User: What chemical problem does this site on a glutaredoxin family protein from Treponema putidum pose for a minibinder?

Expert: The site is mostly loops, with a stretch of helix alongside, and it mixes nonpolar side chains with charged and polar ones. A binder has to cover the greasy parts without leaving charges buried and unpaired. All structures and binding effects here are computed, not measured in a laboratory.

User: Here is the target: MKFDMDKIRIEVYTMTTCPHCPPVKAYCEDLPCSKVFFDETDPQFEERAKKLGVEWVPVVFVFSDKGERLGKYSSVEELKEAGF

And the starting 86-residue binder: SEEREELEKFVKEIADLIREFAKKYPPEALKSPEVIREGVEGMKEIVRKYPEIDPHRAAPVIWINLGPEEKEFFKRVLQKYQEEMG

The two are predicted to dock like this:
Amino acid sequence: MKFDMDKIRIEVYTMTTCPHCPPVKAYCEDLPCSKVFFDETDPQFEERAKKLGVEWVPVVFVFSDKGERLGKYSSVEELKEAGF
Amino acid sequence: SEEREELEKFVKEIADLIREFAKKYPPEALKSPEVIREGVEGMKEIVRKYPEIDPHRAAPVIWINLGPEEKEFFKRVLQKYQEEMG
Repeated sequence: MKFDMDKIRIEVYTMTTCPHCPPVKAYCEDLPCSKVFFDETDPQFEERAKKLGVEWVPVVFVFSDKGERLGKYSSVEELKEAGF
Repeated sequence: SEEREELEKFVKEIADLIREFAKKYPPEALKSPEVIREGVEGMKEIVRKYPEIDPHRAAPVIWINLGPEEKEFFKRVLQKYQEEMG
């Protein structure tokens, strides 16, 4: 794997209305890394999405343990290509 | 880029549509099946103009440009649109 799973954190952004989101959520749930899931029912969704520049769901952001953004992926295929 | 410009135009058109409904109808009417269907038809017309943009994927950027009541109506329209289109 290209990433040390013990040293990264992923944030998964979805919307409940999006039929493309469940496969990505399911895939990320099984990954052996720290992870958090956000959708529009979370009162902090808008602030977080604006800060990260979310223009498209689903999207997965990968952060280092220092908070550096290491990657941005929008499908299971992209995650697999990145080494997840 | 041309793809980003097209997305920005799409977002503006959908947001403007939603805002027009919120100006025209009182909040309780925005919950009615008839008004929601009007919204879906308006959204279908816009989506036809942008065949490479999936409204379900682009929804968050539209969402963040709307006020609270507009957000609720947009979600109802999107949910109804998804039920009809798959």

Should V61L count as a downgrade?

Expert: No, it is a predicted upgrade, and it is carried forward. Position 61, in the binder's fourth helix, rests against target E55 with either side chain. Leucine's longer reach may cover the glutamate's carbon stem better, although binder R57 loses a hydrogen bond to target H20.

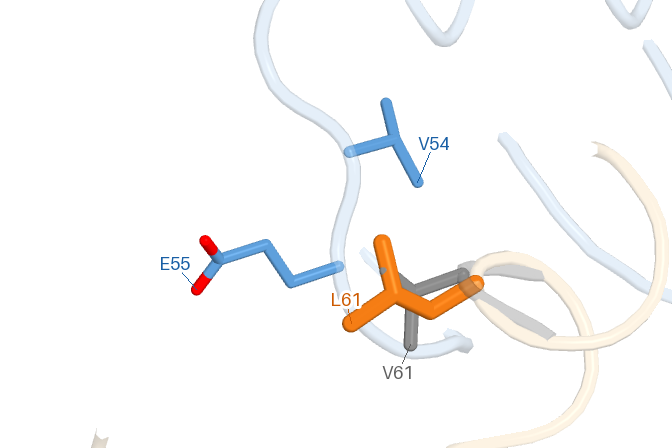
V61L beside target V54 and E55, with the old side chain gray, the new one orange and target residues blue. The close-ups each come from a single predicted structure, whose polar contacts are dashed; the description keeps to bonds found in a majority of the models.

User: Is R57M/A59G predicted to bind more strongly?

Expert: No, it is predicted to bind far more weakly. In helix 4, binder R57 lies against target H20 and forms a backbone hydrogen bond with target V57, while binder A59 touches target M15. The variant has no reliable modelled placement. Glycine may loosen the helix, but the two substitutions cannot be separated.

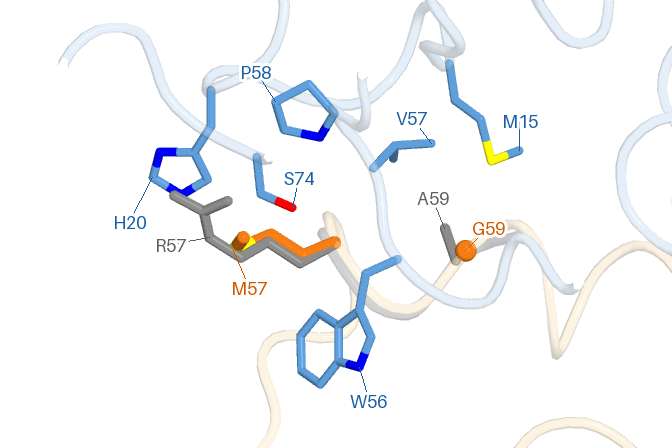
R57M/A59G near target M15, H20 and V57.

User: Is A59G/L78T bad news for predicted binding?

Expert: Yes, predicted binding suffers badly, and no dependable docked structure emerges. Both substitutions shrink nonpolar side chains: A59 against target M15, and L78, in binder helix 5, against target T17. A59G is common to this variant and the previous one, making it a suspect without proving it responsible.

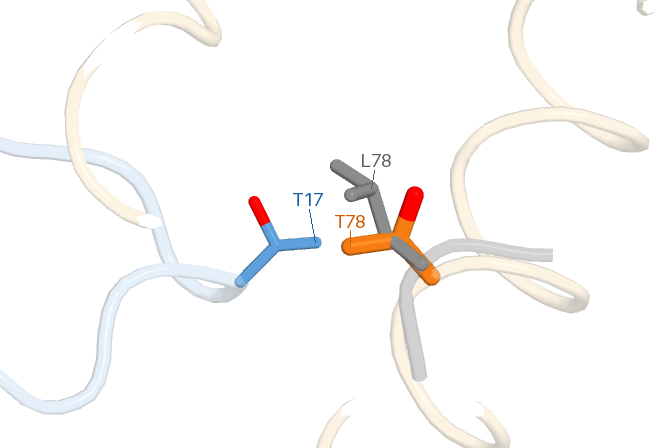
L78T beside target T17.

User: Is R57Q/I64S expected to enhance or reduce affinity?

Expert: It is expected to reduce it. Binder Q57 keeps arginine's contacts, adding one with target W56 and another hydrogen bond to the target V57 backbone. But where I64 in helix 4 leans on target E46 and K50, serine only grazes E46. Binder K75 also packs less against target E40. The lost nonpolar cover plausibly outweighs the gains.

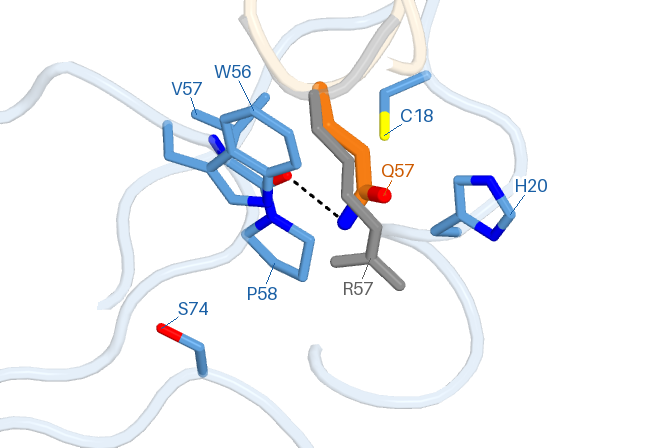
R57Q among target H20, W56 and V57.

User: Would R4D be expected to bind less well than the best design so far?

Expert: Yes, weaker binding is predicted. R4, in the binder's first helix, forms a salt bridge with target E55. Aspartate puts a negative charge near that glutamate, presumably turning attraction into repulsion.

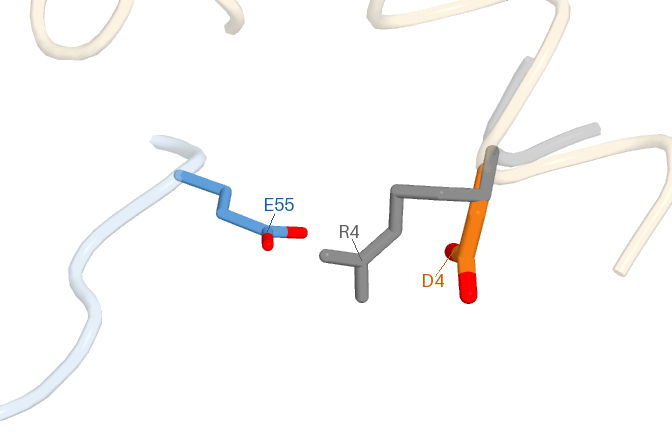
R4D beside target E55.

User: Is R4L/I64V a step down?

Expert: Yes, a predicted downgrade. Binder L4 hardly reaches target E55 and cannot form a salt bridge, while the smaller V64 still meets target E46 and K50. Losing the charge pair may hurt even without repulsion, though valine could share the blame.

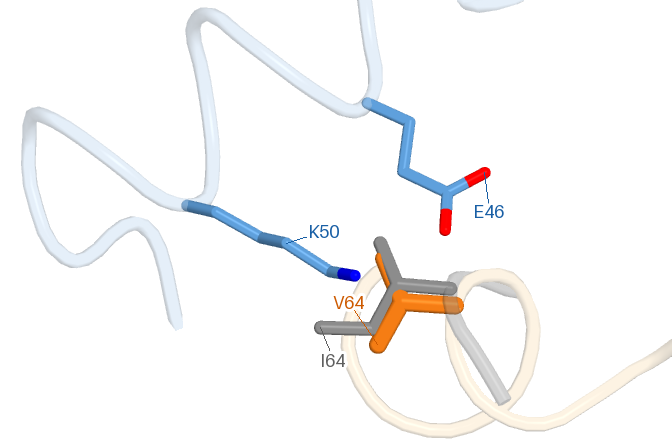
I64V beside target E46 and K50.

User: Does K75R/Q79E strengthen predicted binding?

Expert: No, it is predicted to weaken it. In binder helix 5, R75 keeps lysine's salt bridge to target E40 but loses its contact with target T17. Binder E79 now touches T17, where glutamine has no steady partner, and binder H56 loses its hydrogen bond to the T17 backbone. This reshuffling may be the cost.

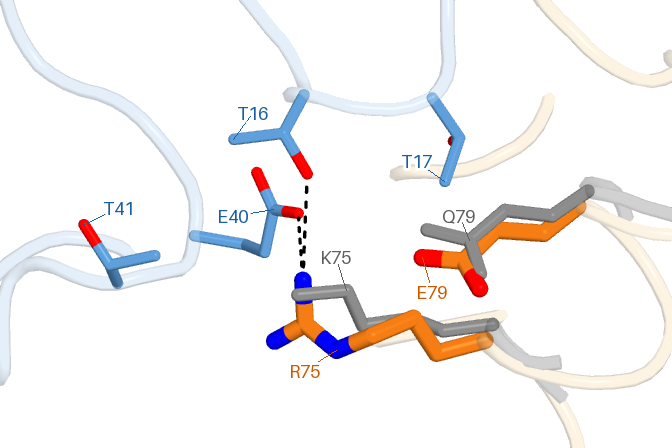
K75R/Q79E near target T16, T17, E40 and T41.

User: Does Q79L spell trouble?

Expert: No, the prediction is neutral, so Q79 stays. Binder L79 gains a contact with target T17, but apparently one too peripheral to matter.

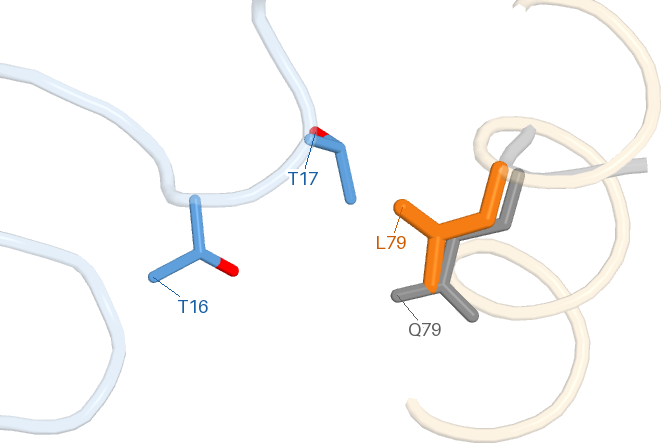
Q79L near target T16 and T17.

User: Which way is A58V/L61Y expected to move affinity?

Expert: It is expected to enhance it, and both substitutions are kept. In helix 4, V58 only brushes target E55 and W56, as alanine does, and Y61 takes over leucine's place against E55. Binder W63 gains contact with target E46, while binder H56 loses its hydrogen bond to the target T17 backbone. These shifts do not clearly explain the gain.

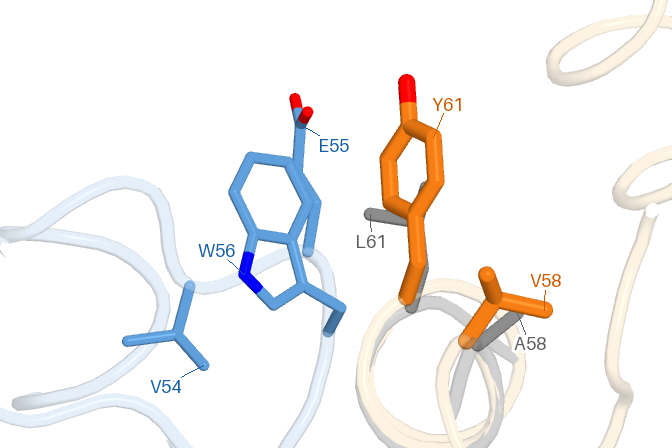
A58V/L61Y beside target V54, E55 and W56.

User: Would weaker binding be expected from H56F?

Expert: No, better binding is predicted, and this becomes the best design so far. Both rings sit on target P19 from binder helix 4. With histidine's hydrogen bond already gone, a wholly nonpolar ring probably suits the proline better and is easier to strip of water.

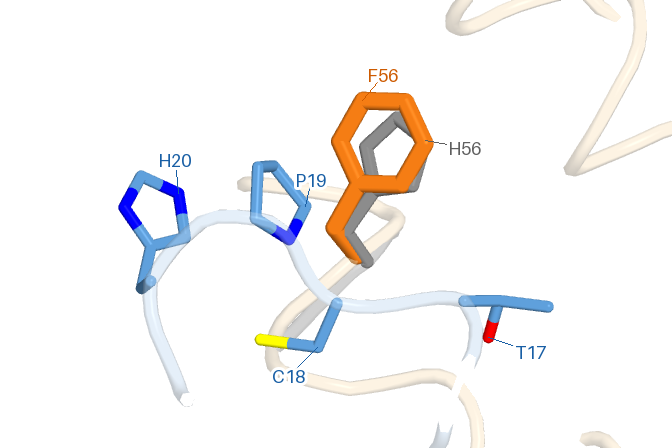
H56F beside target T17, C18, P19 and H20.

User: Should F56Y/P60S be considered a downgrade?

Expert: Yes, the predictions rank it lower. Binder Y56 touches target C18 as well as P19. Binder P60 nestles among target M15, W56 and V57; serine trades W56 for target F45 and brings a hydroxyl into greasy surroundings, a plausible penalty. Binder E8 also comes near the like-charged target E55, and binder W63 leaves target E46.

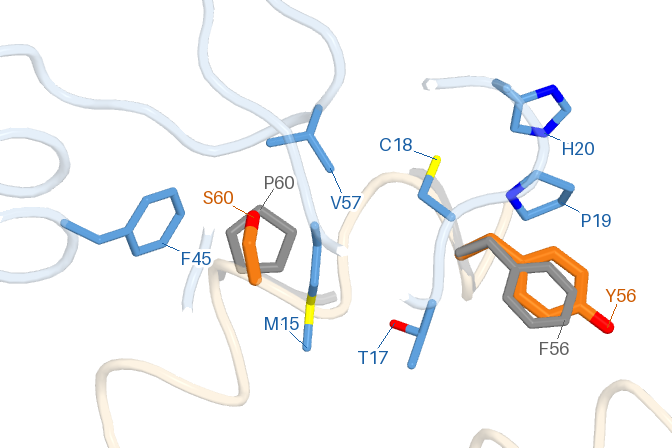
F56Y/P60S near target M15, C18, P19, F45 and V57.

User: Is D54Q predicted to bind more tightly?

Expert: No, its modelled binding is much weaker. D54, in a binder loop, hydrogen-bonds to target H20, whereas glutamine finds no stable partner. Binder R57 also slips off H20, and binder F56 touches it instead. The short carboxylate seems to organize this part of the interface.

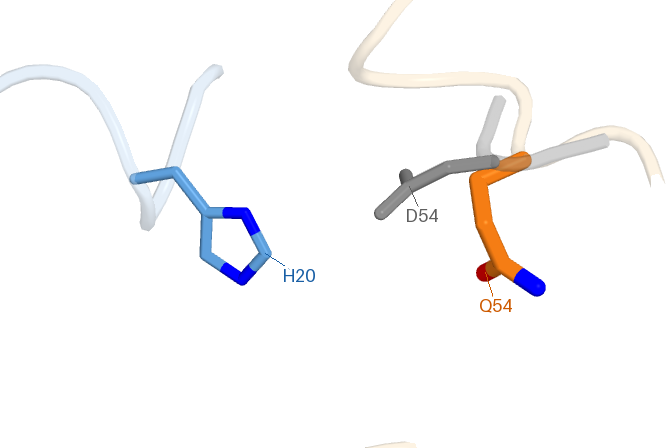
D54Q beside target H20.

User: Is L78R bad news?

Expert: Yes, predicted binding drops sharply. Binder L78 rests on target T17, and with arginine the complex cannot be modelled with confidence. A long, charged side chain probably fits poorly where leucine supplies compact nonpolar cover.

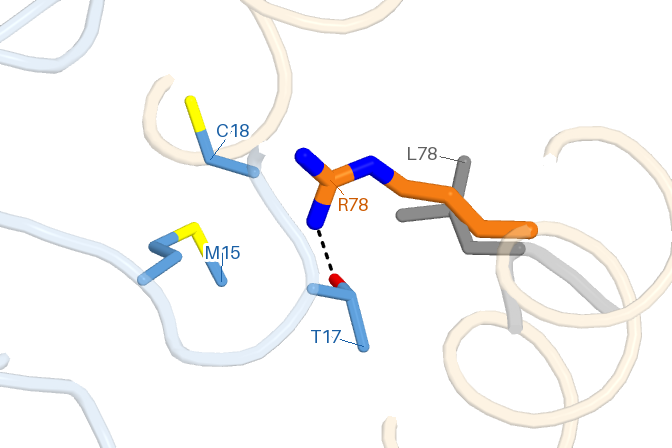
L78R near target M15, T17 and C18.

User: Should we expect Y61L/I64F to enhance affinity or reduce it?

Expert: Enhancement is expected, and both are carried forward. Binder position 61 returns to leucine, still against target E55. Binder F64 keeps isoleucine's contacts with target E46 and K50 and adds A49, so the broader ring may cover that helix better, though its effect is not isolated. Binder F56 also reaches target C18, while binder W63 leaves target F45 and E46.

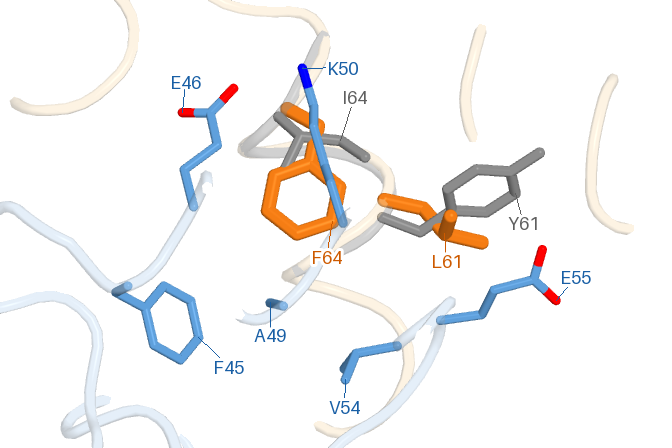
Y61L/I64F near target E46, A49, K50 and E55.

User: Would F64H be predicted to bind less well?

Expert: Yes, weaker binding is expected. Binder H64 still meets target E46 and K50 but loses A49, and a new contact between binder P60 and target E55 does not compensate. This patch seems to prefer the larger, less polar ring.

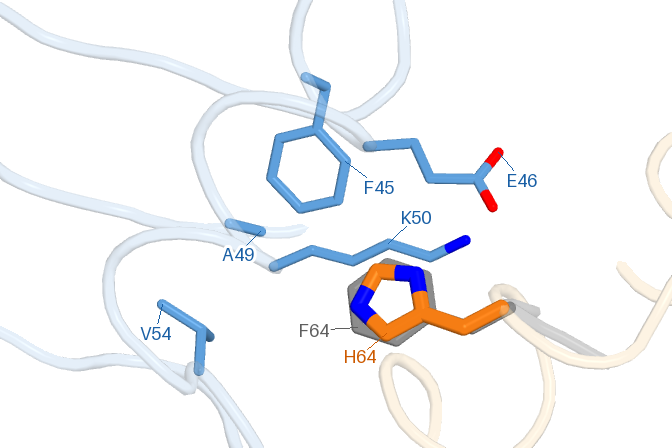
F64H beside target E46, A49 and K50.

User: Is Q79K a downgrade?

Expert: No, it is predicted to be a lateral move, and is not kept. Binder K79 settles against target T17, which glutamine only skims. As with leucine, the added contact makes little difference.

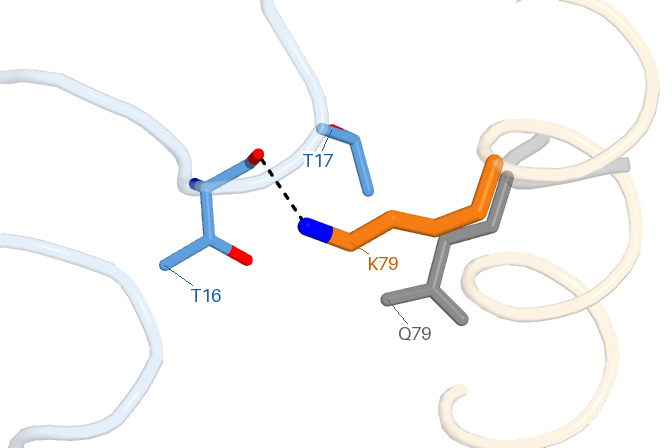
Q79K near target T16 and T17.

User: Is stronger binding predicted for R57F/K75R?

Expert: No, its computed binding is weaker. Binder F57 keeps the target H20 contact and the backbone bond to target V57, and adds target W56 and P58. Binder R75, however, loses the salt bridge to target E40 and only brushes that region. The broken charge pair may outweigh the added packing, although phenylalanine could have its own cost.

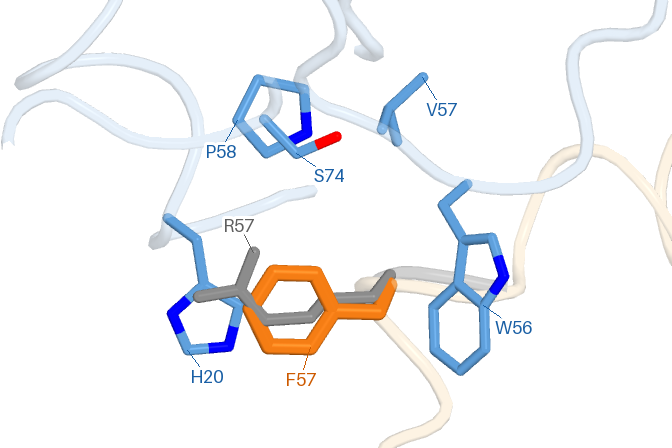
R57F among target H20, W56, V57 and P58.

User: Does F56L/L78K bode ill for predicted binding?

Expert: Yes, predicted binding suffers greatly. Binder L56 holds target P19 but loses C18. Binder K78 stays on target T17 and even hydrogen-bonds to it, yet neighboring binder K75 loses its packing and salt bridge with target E40. The result echoes L78R, though the smaller side chain at 56 may contribute.

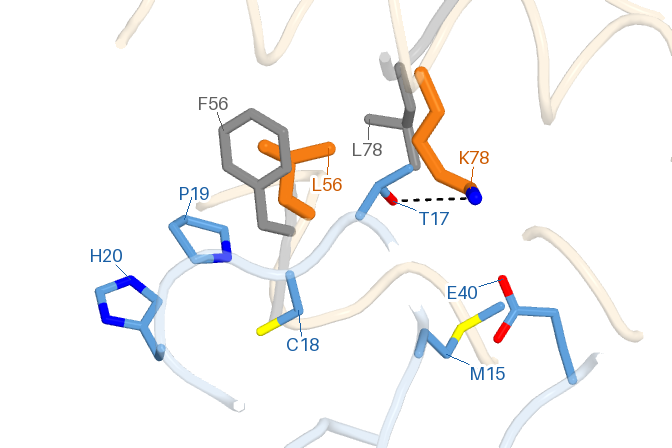
F56L/L78K near target T17, C18, P19 and E40.

User: Is A59R/F64Q expected to be enhancing or reducing?

Expert: It is expected to be strongly reducing. Binder R59 keeps target M15 and gains a hydrogen bond to the target T16 backbone and a salt bridge with target E40. But binder K75, L78 and Q82 lose their packing against target E40, T17 and P19, respectively, suggesting that arginine wedges helix 5 away. Meanwhile binder Q64 gives up phenylalanine's cover, merely grazing target E46 and V54.

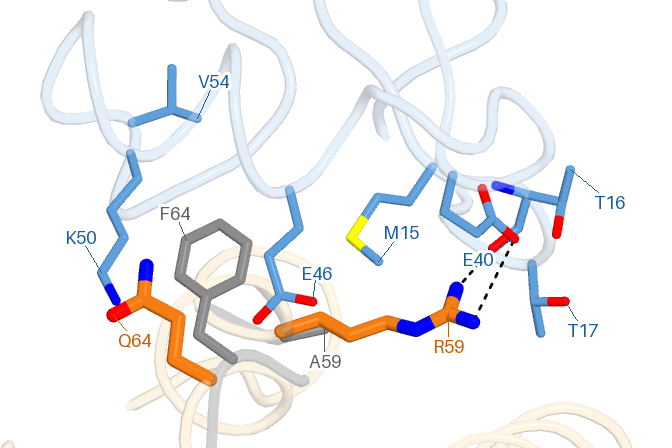
A59R/F64Q near target M15, T16, E40, E46 and K50.

User: Which design is best overall?

Expert: The one reached with Y61L/I64F. It differs from the start by H56F/A58V/V61L/I64F, is predicted to bind far better, and has a confidently modelled interface.

Its sequence is: SEEREELEKFVKEIADLIREFAKKYPPEALKSPEVIREGVEGMKEIVRKYPEIDPFRVAPLIWFNLGPEEKEFFKRVLQKYQEEMG

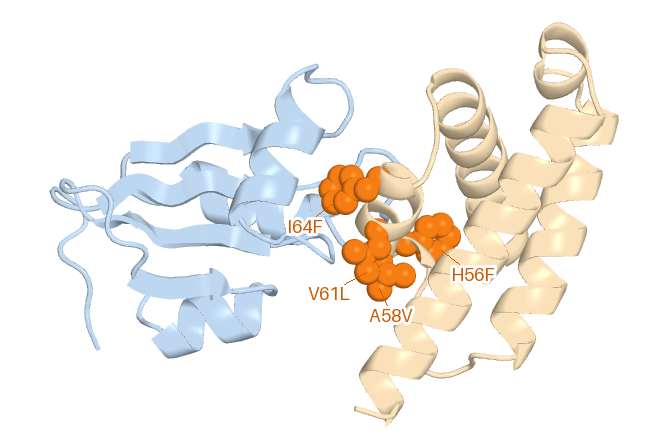
The final complex, with the target pale blue, the binder pale orange and side chains that differ from the start as orange spheres.

User: So what does this target want from a binder?

Expert: The predictions favor nonpolar cover from helix 4: binder F56 on target C18 and P19, L61 against target E55, and F64 across target E46, A49 and K50. Binder A59, P60 and W63 surround target M15, though 59 and 60 change only alongside other substitutions, and W63 is untested. In helix 5, binder L78 is favored against target T17.

Around that core, they favor specific polar partners: binder D54 for target H20, R4 for target E55 and K75 for target E40. Binder R57 supplies a backbone bond to target V57, and the untested K71 pairs with target E46. Binder position 79 tolerates leucine or lysine without benefit.

The predictions argue against a negative charge near target E55, glutamine at binder position 54, positive charge at 78, and smaller or more polar side chains at 64. More tentatively, they disfavor glycine or arginine at 59, serine at 60 and arginine at 75. New contacts are not favored when they come at the expense of these existing ones.